The target is a gamma-glutamylcyclotransferase AIG2-like domain-containing protein from Paenibacillaceae. Its binding site spans strands, a helical stretch and neighboring loops.

Target sequence: MLDEPPYIRVFIYGSLLPGLSNHHVVAPHLQSIVPGTIAGTLVDFGPYPGLFRTGDLRSAGTVRGCWIEVTRIGLQKMDELEGFAGIEEENDYERVWVRDSNHPKMQGWVYVWRDNRGYPVVRGNYWPDYFAAK

Starting minibinder, 67 residues: PTPEDQERILAEYRRLYPNASPSTIRMARLIMRGLSDYPPERLARILAPFFEYAADEDALEAEARRR

Every structure and effect on binding here is computed, not measured. Each round makes substitutions in the parent sequence, the best binder so far, and is judged against it.

## Round 1

Binder R42 hydrogen-bonds to the target backbone at A27 and L30, and E57 to target H103, near acidic D100. What does R42->Q + E57->K do?

It is predicted to destabilize the complex strongly. No reliable pose emerges, so neither substitution can be singled out.

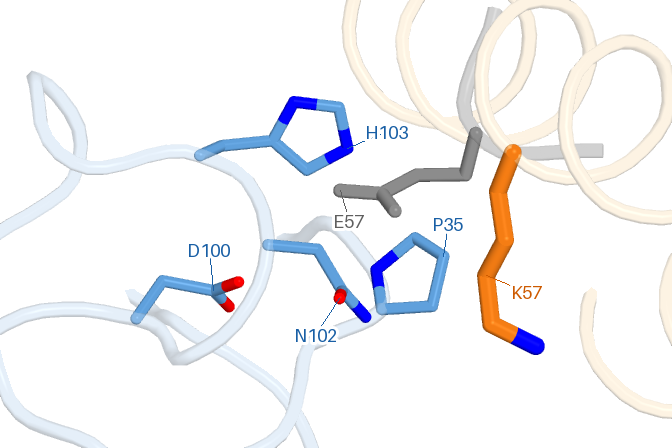
E57->K near target D100, N102 and H103, with the old side chain gray, the new orange and target residues blue. Each close-up shows one of several predicted models, with close polar atoms joined by dashes; the discussion ignores those that don't recur across predictions.

## Round 2

Binder E57 and L60 both rest against target H103. How does E57->R + L60->F fare?

Severe destabilization is predicted, with no dependable pose. Placing a positive charge near target D100 has not been enough in either pairing.

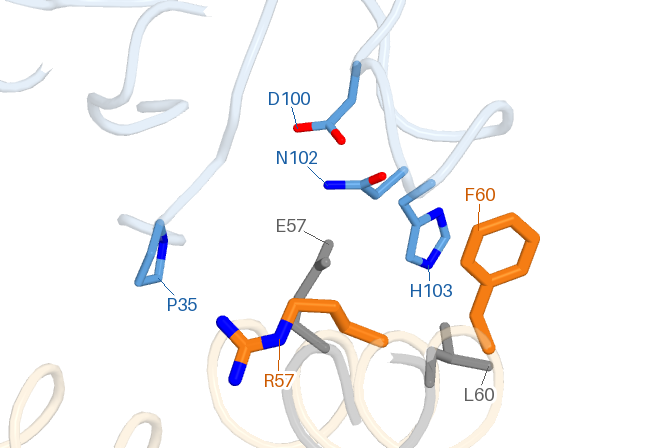
E57->R + L60->F near target D100, N102 and H103.

## Round 3

Binder L35 contacts target P18, while F50 covers target V34 and P35. What follows from L35->E + F50->I?

The pair is predicted to destabilize the complex. E35 grazes target H24 and I50 shifts to target I33, suggesting a cost in nonpolar coverage.

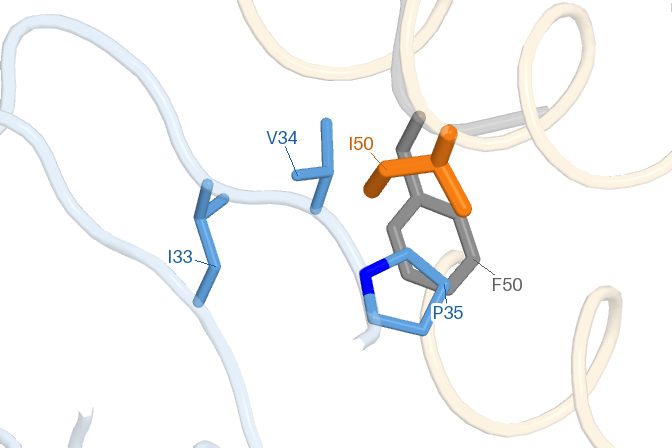
F50->I beside target I33, V34 and P35.

## Round 4

In helix 3, binder R42 bonds to target backbone, and Y53 touches target V34, P35, H103 and M106. What about R42->K + Y53->V?

This is predicted to stabilize the complex and becomes the parent sequence. K42 keeps the bond to target L30, V53 retains target V34 and P35, and binder L30 gains target G19 and L20. The binder may seat better, though neither substitution is tested alone.

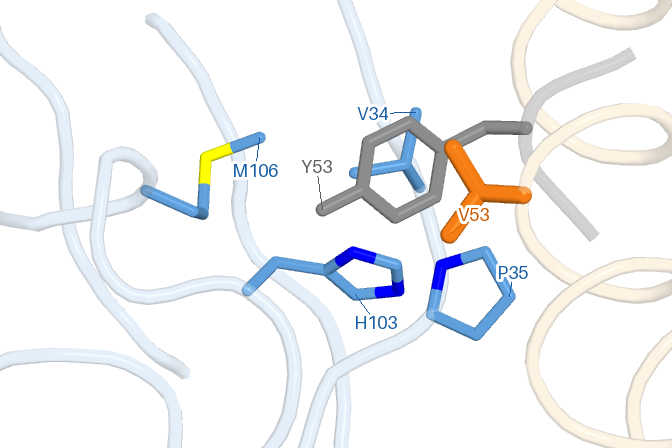
Y53->V with target V34, P35, H103 and M106.

## Round 5

Binder M27, in helix 2, lies against target P35, R64 and Y126. Does M27->F suit that surface?

It is predicted to destabilize the complex greatly. F27 keeps those partners and adds target C66, but binder L30 loses target G19 and L20. The rigid ring may displace the helix.

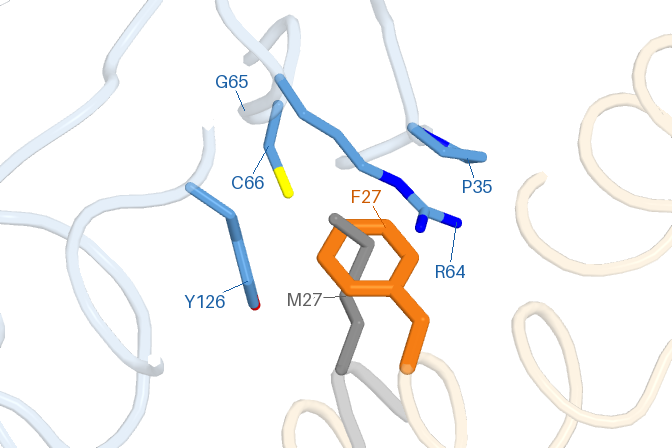
M27->F among target P35, R64, C66 and Y126.

## Round 6

Binder V53 covers target V34 and P35, and A54 brushes the latter. What comes of V53->Q + A54->V?

The complex is predicted to be far less stable, and the pose is uncertain. Added polarity or crowding at this nonpolar patch could be responsible.

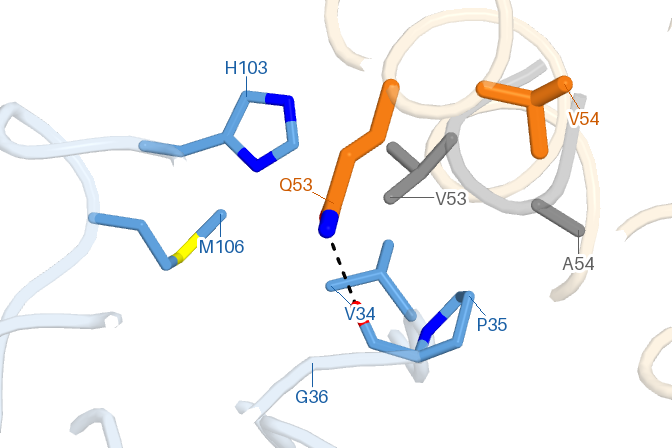
V53->Q + A54->V near target V34, P35 and G36.

## Round 7

Binder K42 bonds to the backbone of target L30, and P49 skims target V34. How does K42->R + P49->R compare?

It is predicted to destabilize the complex. R42 keeps the bond and R49 makes only glancing contacts, while binder L30 leaves target G19 and L20, possibly the costlier change.

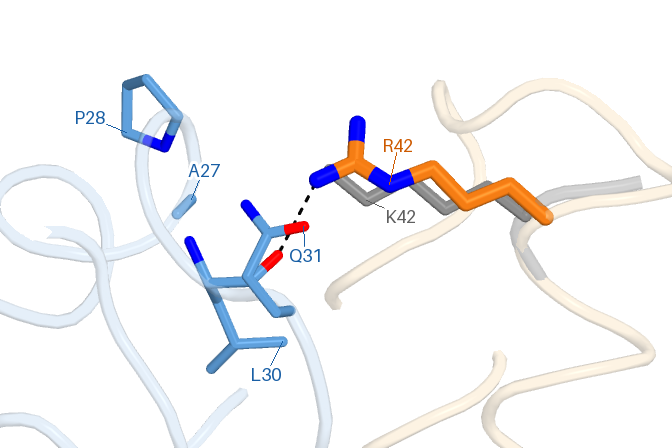
K42->R beside target A27, P28, L30 and Q31.

## Round 8

Binder T24 hydrogen-bonds to target R64, and M27 meets target P35, R64 and Y126. What does T24->Q + M27->V bring?

A large destabilization is predicted, without a trustworthy pose. Valine may lack methionine's reach, but the two effects cannot be separated.

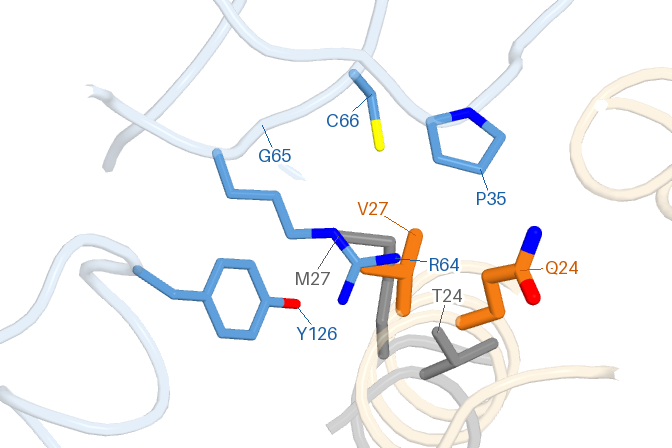
T24->Q + M27->V laid onto the earlier pose, near target P35, R64 and Y126.

## Round 9

Binder L30 touches target G19, L20 and P128, while E57 now forms a salt bridge with target R64. What happens with L30->M + E57->W?

The pair is predicted to destabilize the complex. M30 keeps only target G19, and W57 spreads over target G36, T37, N102 and H103. That packing apparently cannot repay the losses, which include both polar links to R64.

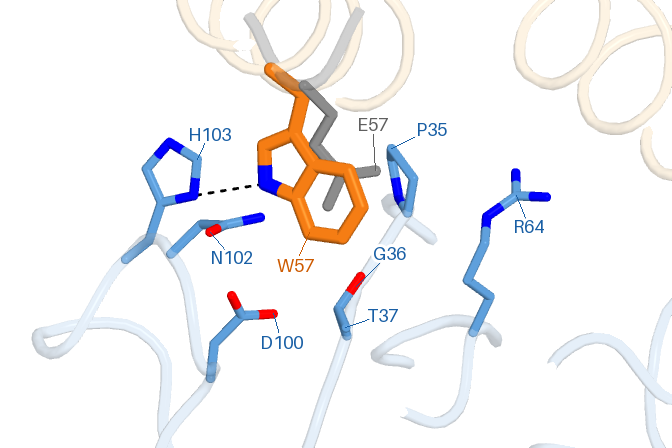
E57->W with target G36, T37, R64, N102 and H103.

## Round 10

Binder F50 sits on target V34 and P35. What is the effect of F50->R?

It is predicted to destabilize the complex sharply, and no credible pose remains. A charged group probably makes a poor cover for these hydrophobic residues.

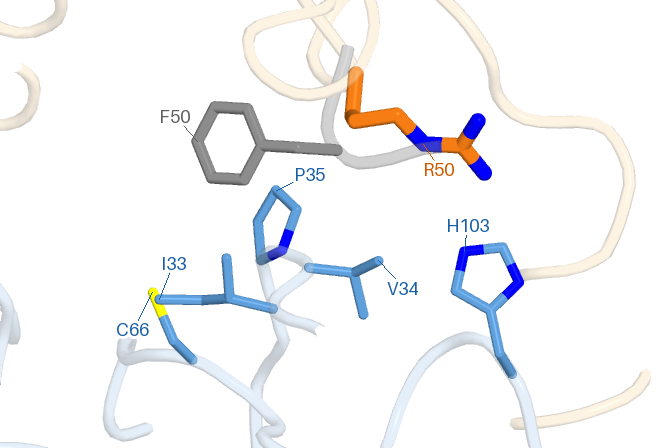
F50->R laid onto the earlier pose, beside target I33, V34 and P35.

## Round 11

Binder T24 bonds to target R64, and G34 lightly meets target P18, G19 and H23. How does T24->W + G34->V turn out?

Predicted stability falls steeply. W24 packs against target P35 and R64, which binder M27 loses, and V34 meets target H23. The added bulk may push helix 2 out of place.

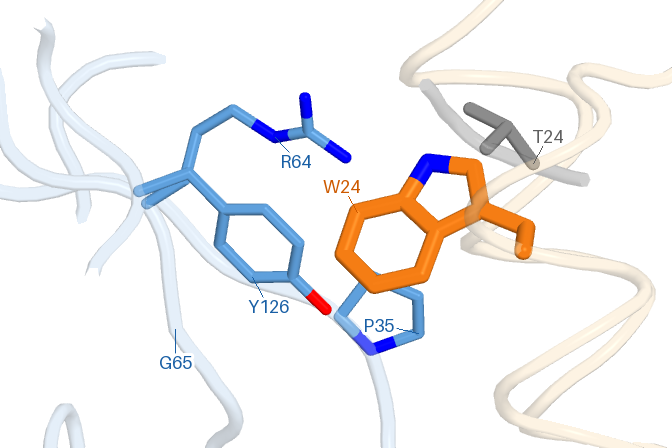
T24->W near target P35, R64 and Y126.

## Round 12

Binder I31 nestles against target P18 and I33. What does I31->W do there?

It is predicted to destabilize the complex severely. With no settled pose to inspect, a plausible inference is that tryptophan is too large.

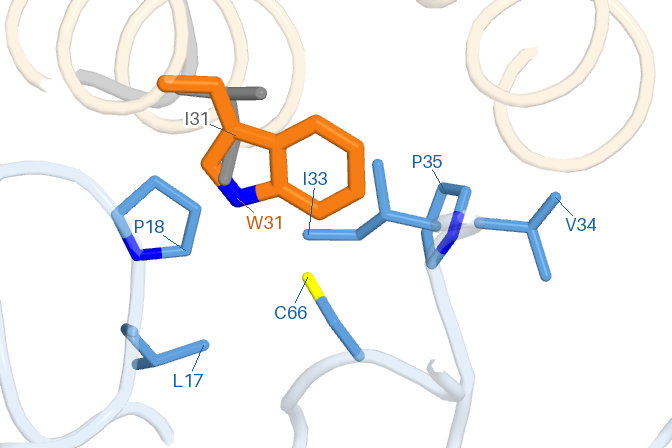
I31->W laid onto the earlier pose, among target L17, P18 and I33.

## Round 13

Binder M32, in helix 2, has no lasting target contact. Does M32->L matter?

It is predicted to stabilize the complex and is carried forward. L32 also stays off the target, but binder Y38 gains target H23 and A27, and R45 bonds to the backbone of target Q31. Leucine may act indirectly, through the binder's own packing.

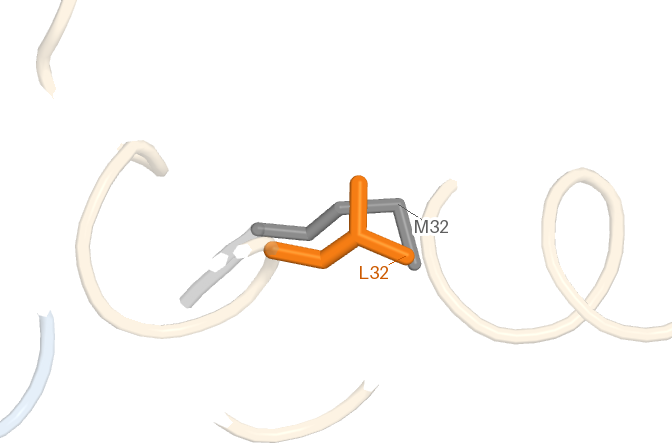
M32->L, with no target residue close enough to draw.

## Round 14

Binder T24 and E57 both make polar links to target R64. What results from T24->W + E57->L?

Strong destabilization is predicted. W24 touches target P35 and L57 target H103, but both links disappear and binder L30 loses target L20 and P128. These losses likely outweigh the new packing.

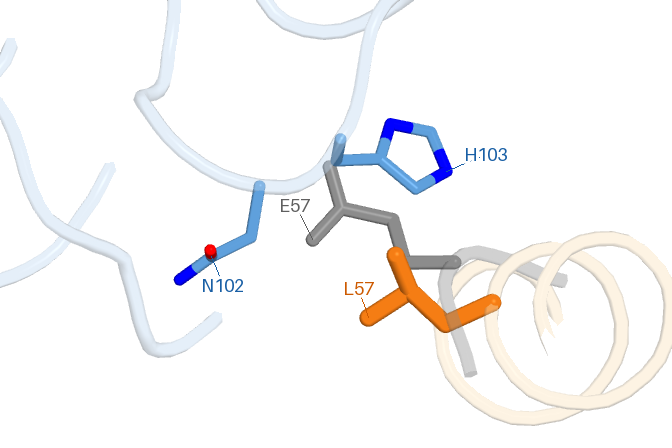
E57->L near target N102 and H103, with the old binder laid onto the new pose.

## Round 15

Binder P49, in helix 3, only skims target V34. What about P49->N?

It is predicted to destabilize the complex. N49 grazes target S32 and V34, while binder M27 moves from target P35 and R64 to P18 and C66. Removing proline may alter how the helices sit.

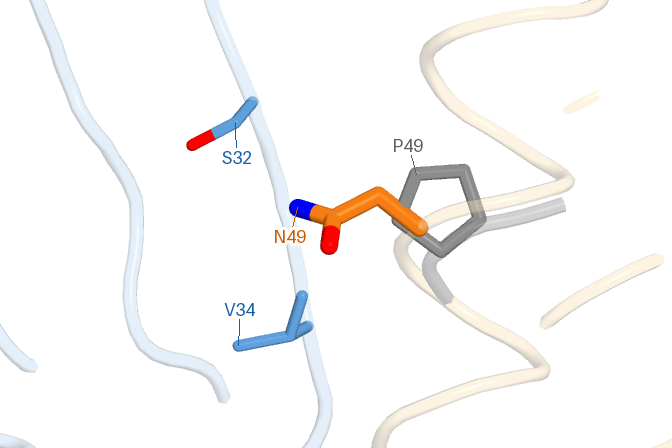
P49->N beside target S32 and V34.

## Round 16

Binder Q6 and Y13, in helix 1, make no persistent target contact. How does Q6->R + Y13->Q fare?

It is predicted to stabilize the complex and becomes the parent sequence. Neither new residue engages the target. Binder M27 and L30 gain target P18, while polar links to target R64 and D129 are lost. Similar shifts accompany destabilization in round 15, so the contacts do not explain the gain.

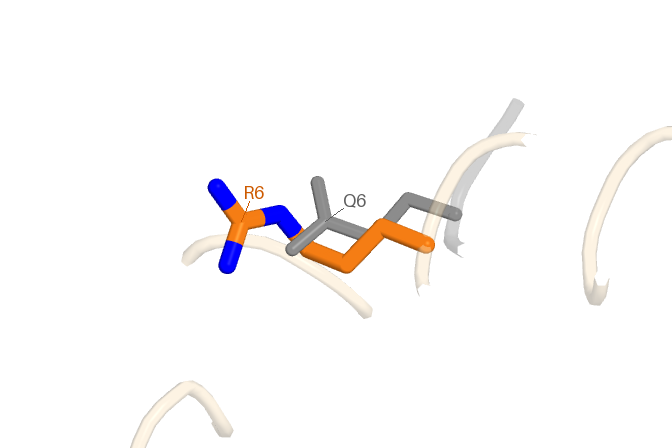
Q6->R, with the old binder laid onto the new pose and no target residue near enough to draw.

## Round 17

Binder R33 has no regular target partner, and P49 brushes target V34. What does R33->E + P49->N change?

Predicted stability is essentially unchanged, and the parent sequence stays. E33 remains off the target, N49 still brushes V34, and binder Y38 gains target P28. Either E33 or the new parent sequence may offset asparagine's earlier cost.

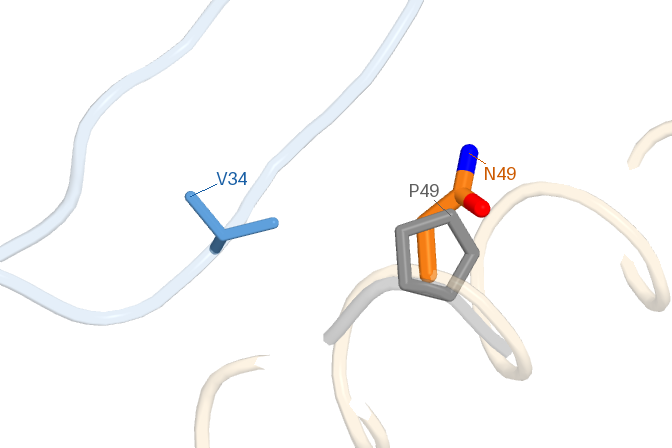
P49->N next to target V34.

## Round 18

Binder L30 lies on target P18 and G19, while K42 now only grazes target L30 and Q31. What follows from L30->M + K42->H?

The pair is predicted to destabilize the complex. M30 keeps both partners, and H42 loses touch with the target. Either methionine's flexibility or histidine's shorter reach could contribute.

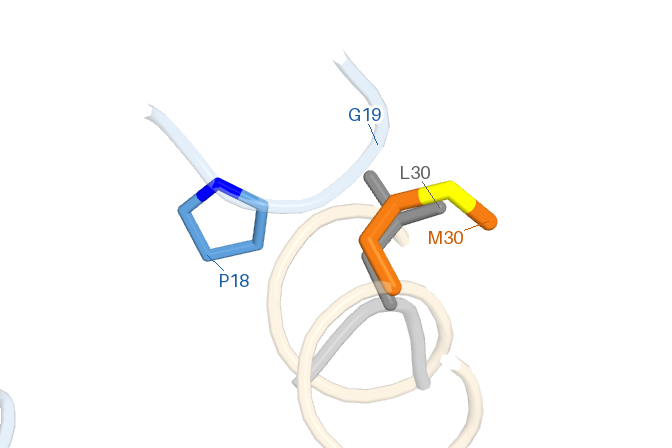
L30->M against target P18 and G19.

## What the predictions favor

The best design comes from round 16 and carries Q6->R + Y13->Q + M32->L + R42->K + Y53->V. Its interface is confidently modelled, and its complex is predicted to be far more stable than the starting one.

Final sequence: PTPEDRERILAEQRRLYPNASPSTIRMARLILRGLSDYPPEKLARILAPFFEVAADEDALEAEARRR

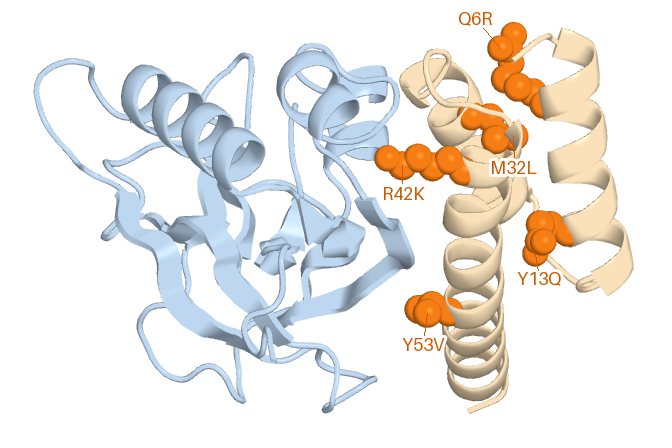
The final complex, target pale blue and binder pale orange, with side chains that differ from the start as orange spheres.

The predictions favor hydrophobic cover on two patches. Binder M27, L30 and I31 gather around target P18, G19 and I33, where medium-sized aliphatic side chains do best. Binder F50 and V53 cover target V34 and P35 with an aromatic ring and a compact nonpolar group. At the edges, binder L35 meets target A27, Y38 hydrogen-bonds to the target backbone, and E57 and L60 engage target N102. Leucine at binder position 32 appears to help indirectly.

The clearest things to avoid in the binder are aromatic bulk at 27 or 31 and arginine at 50. Keeping E57 and K42 is also favored, though that evidence comes only from paired substitutions.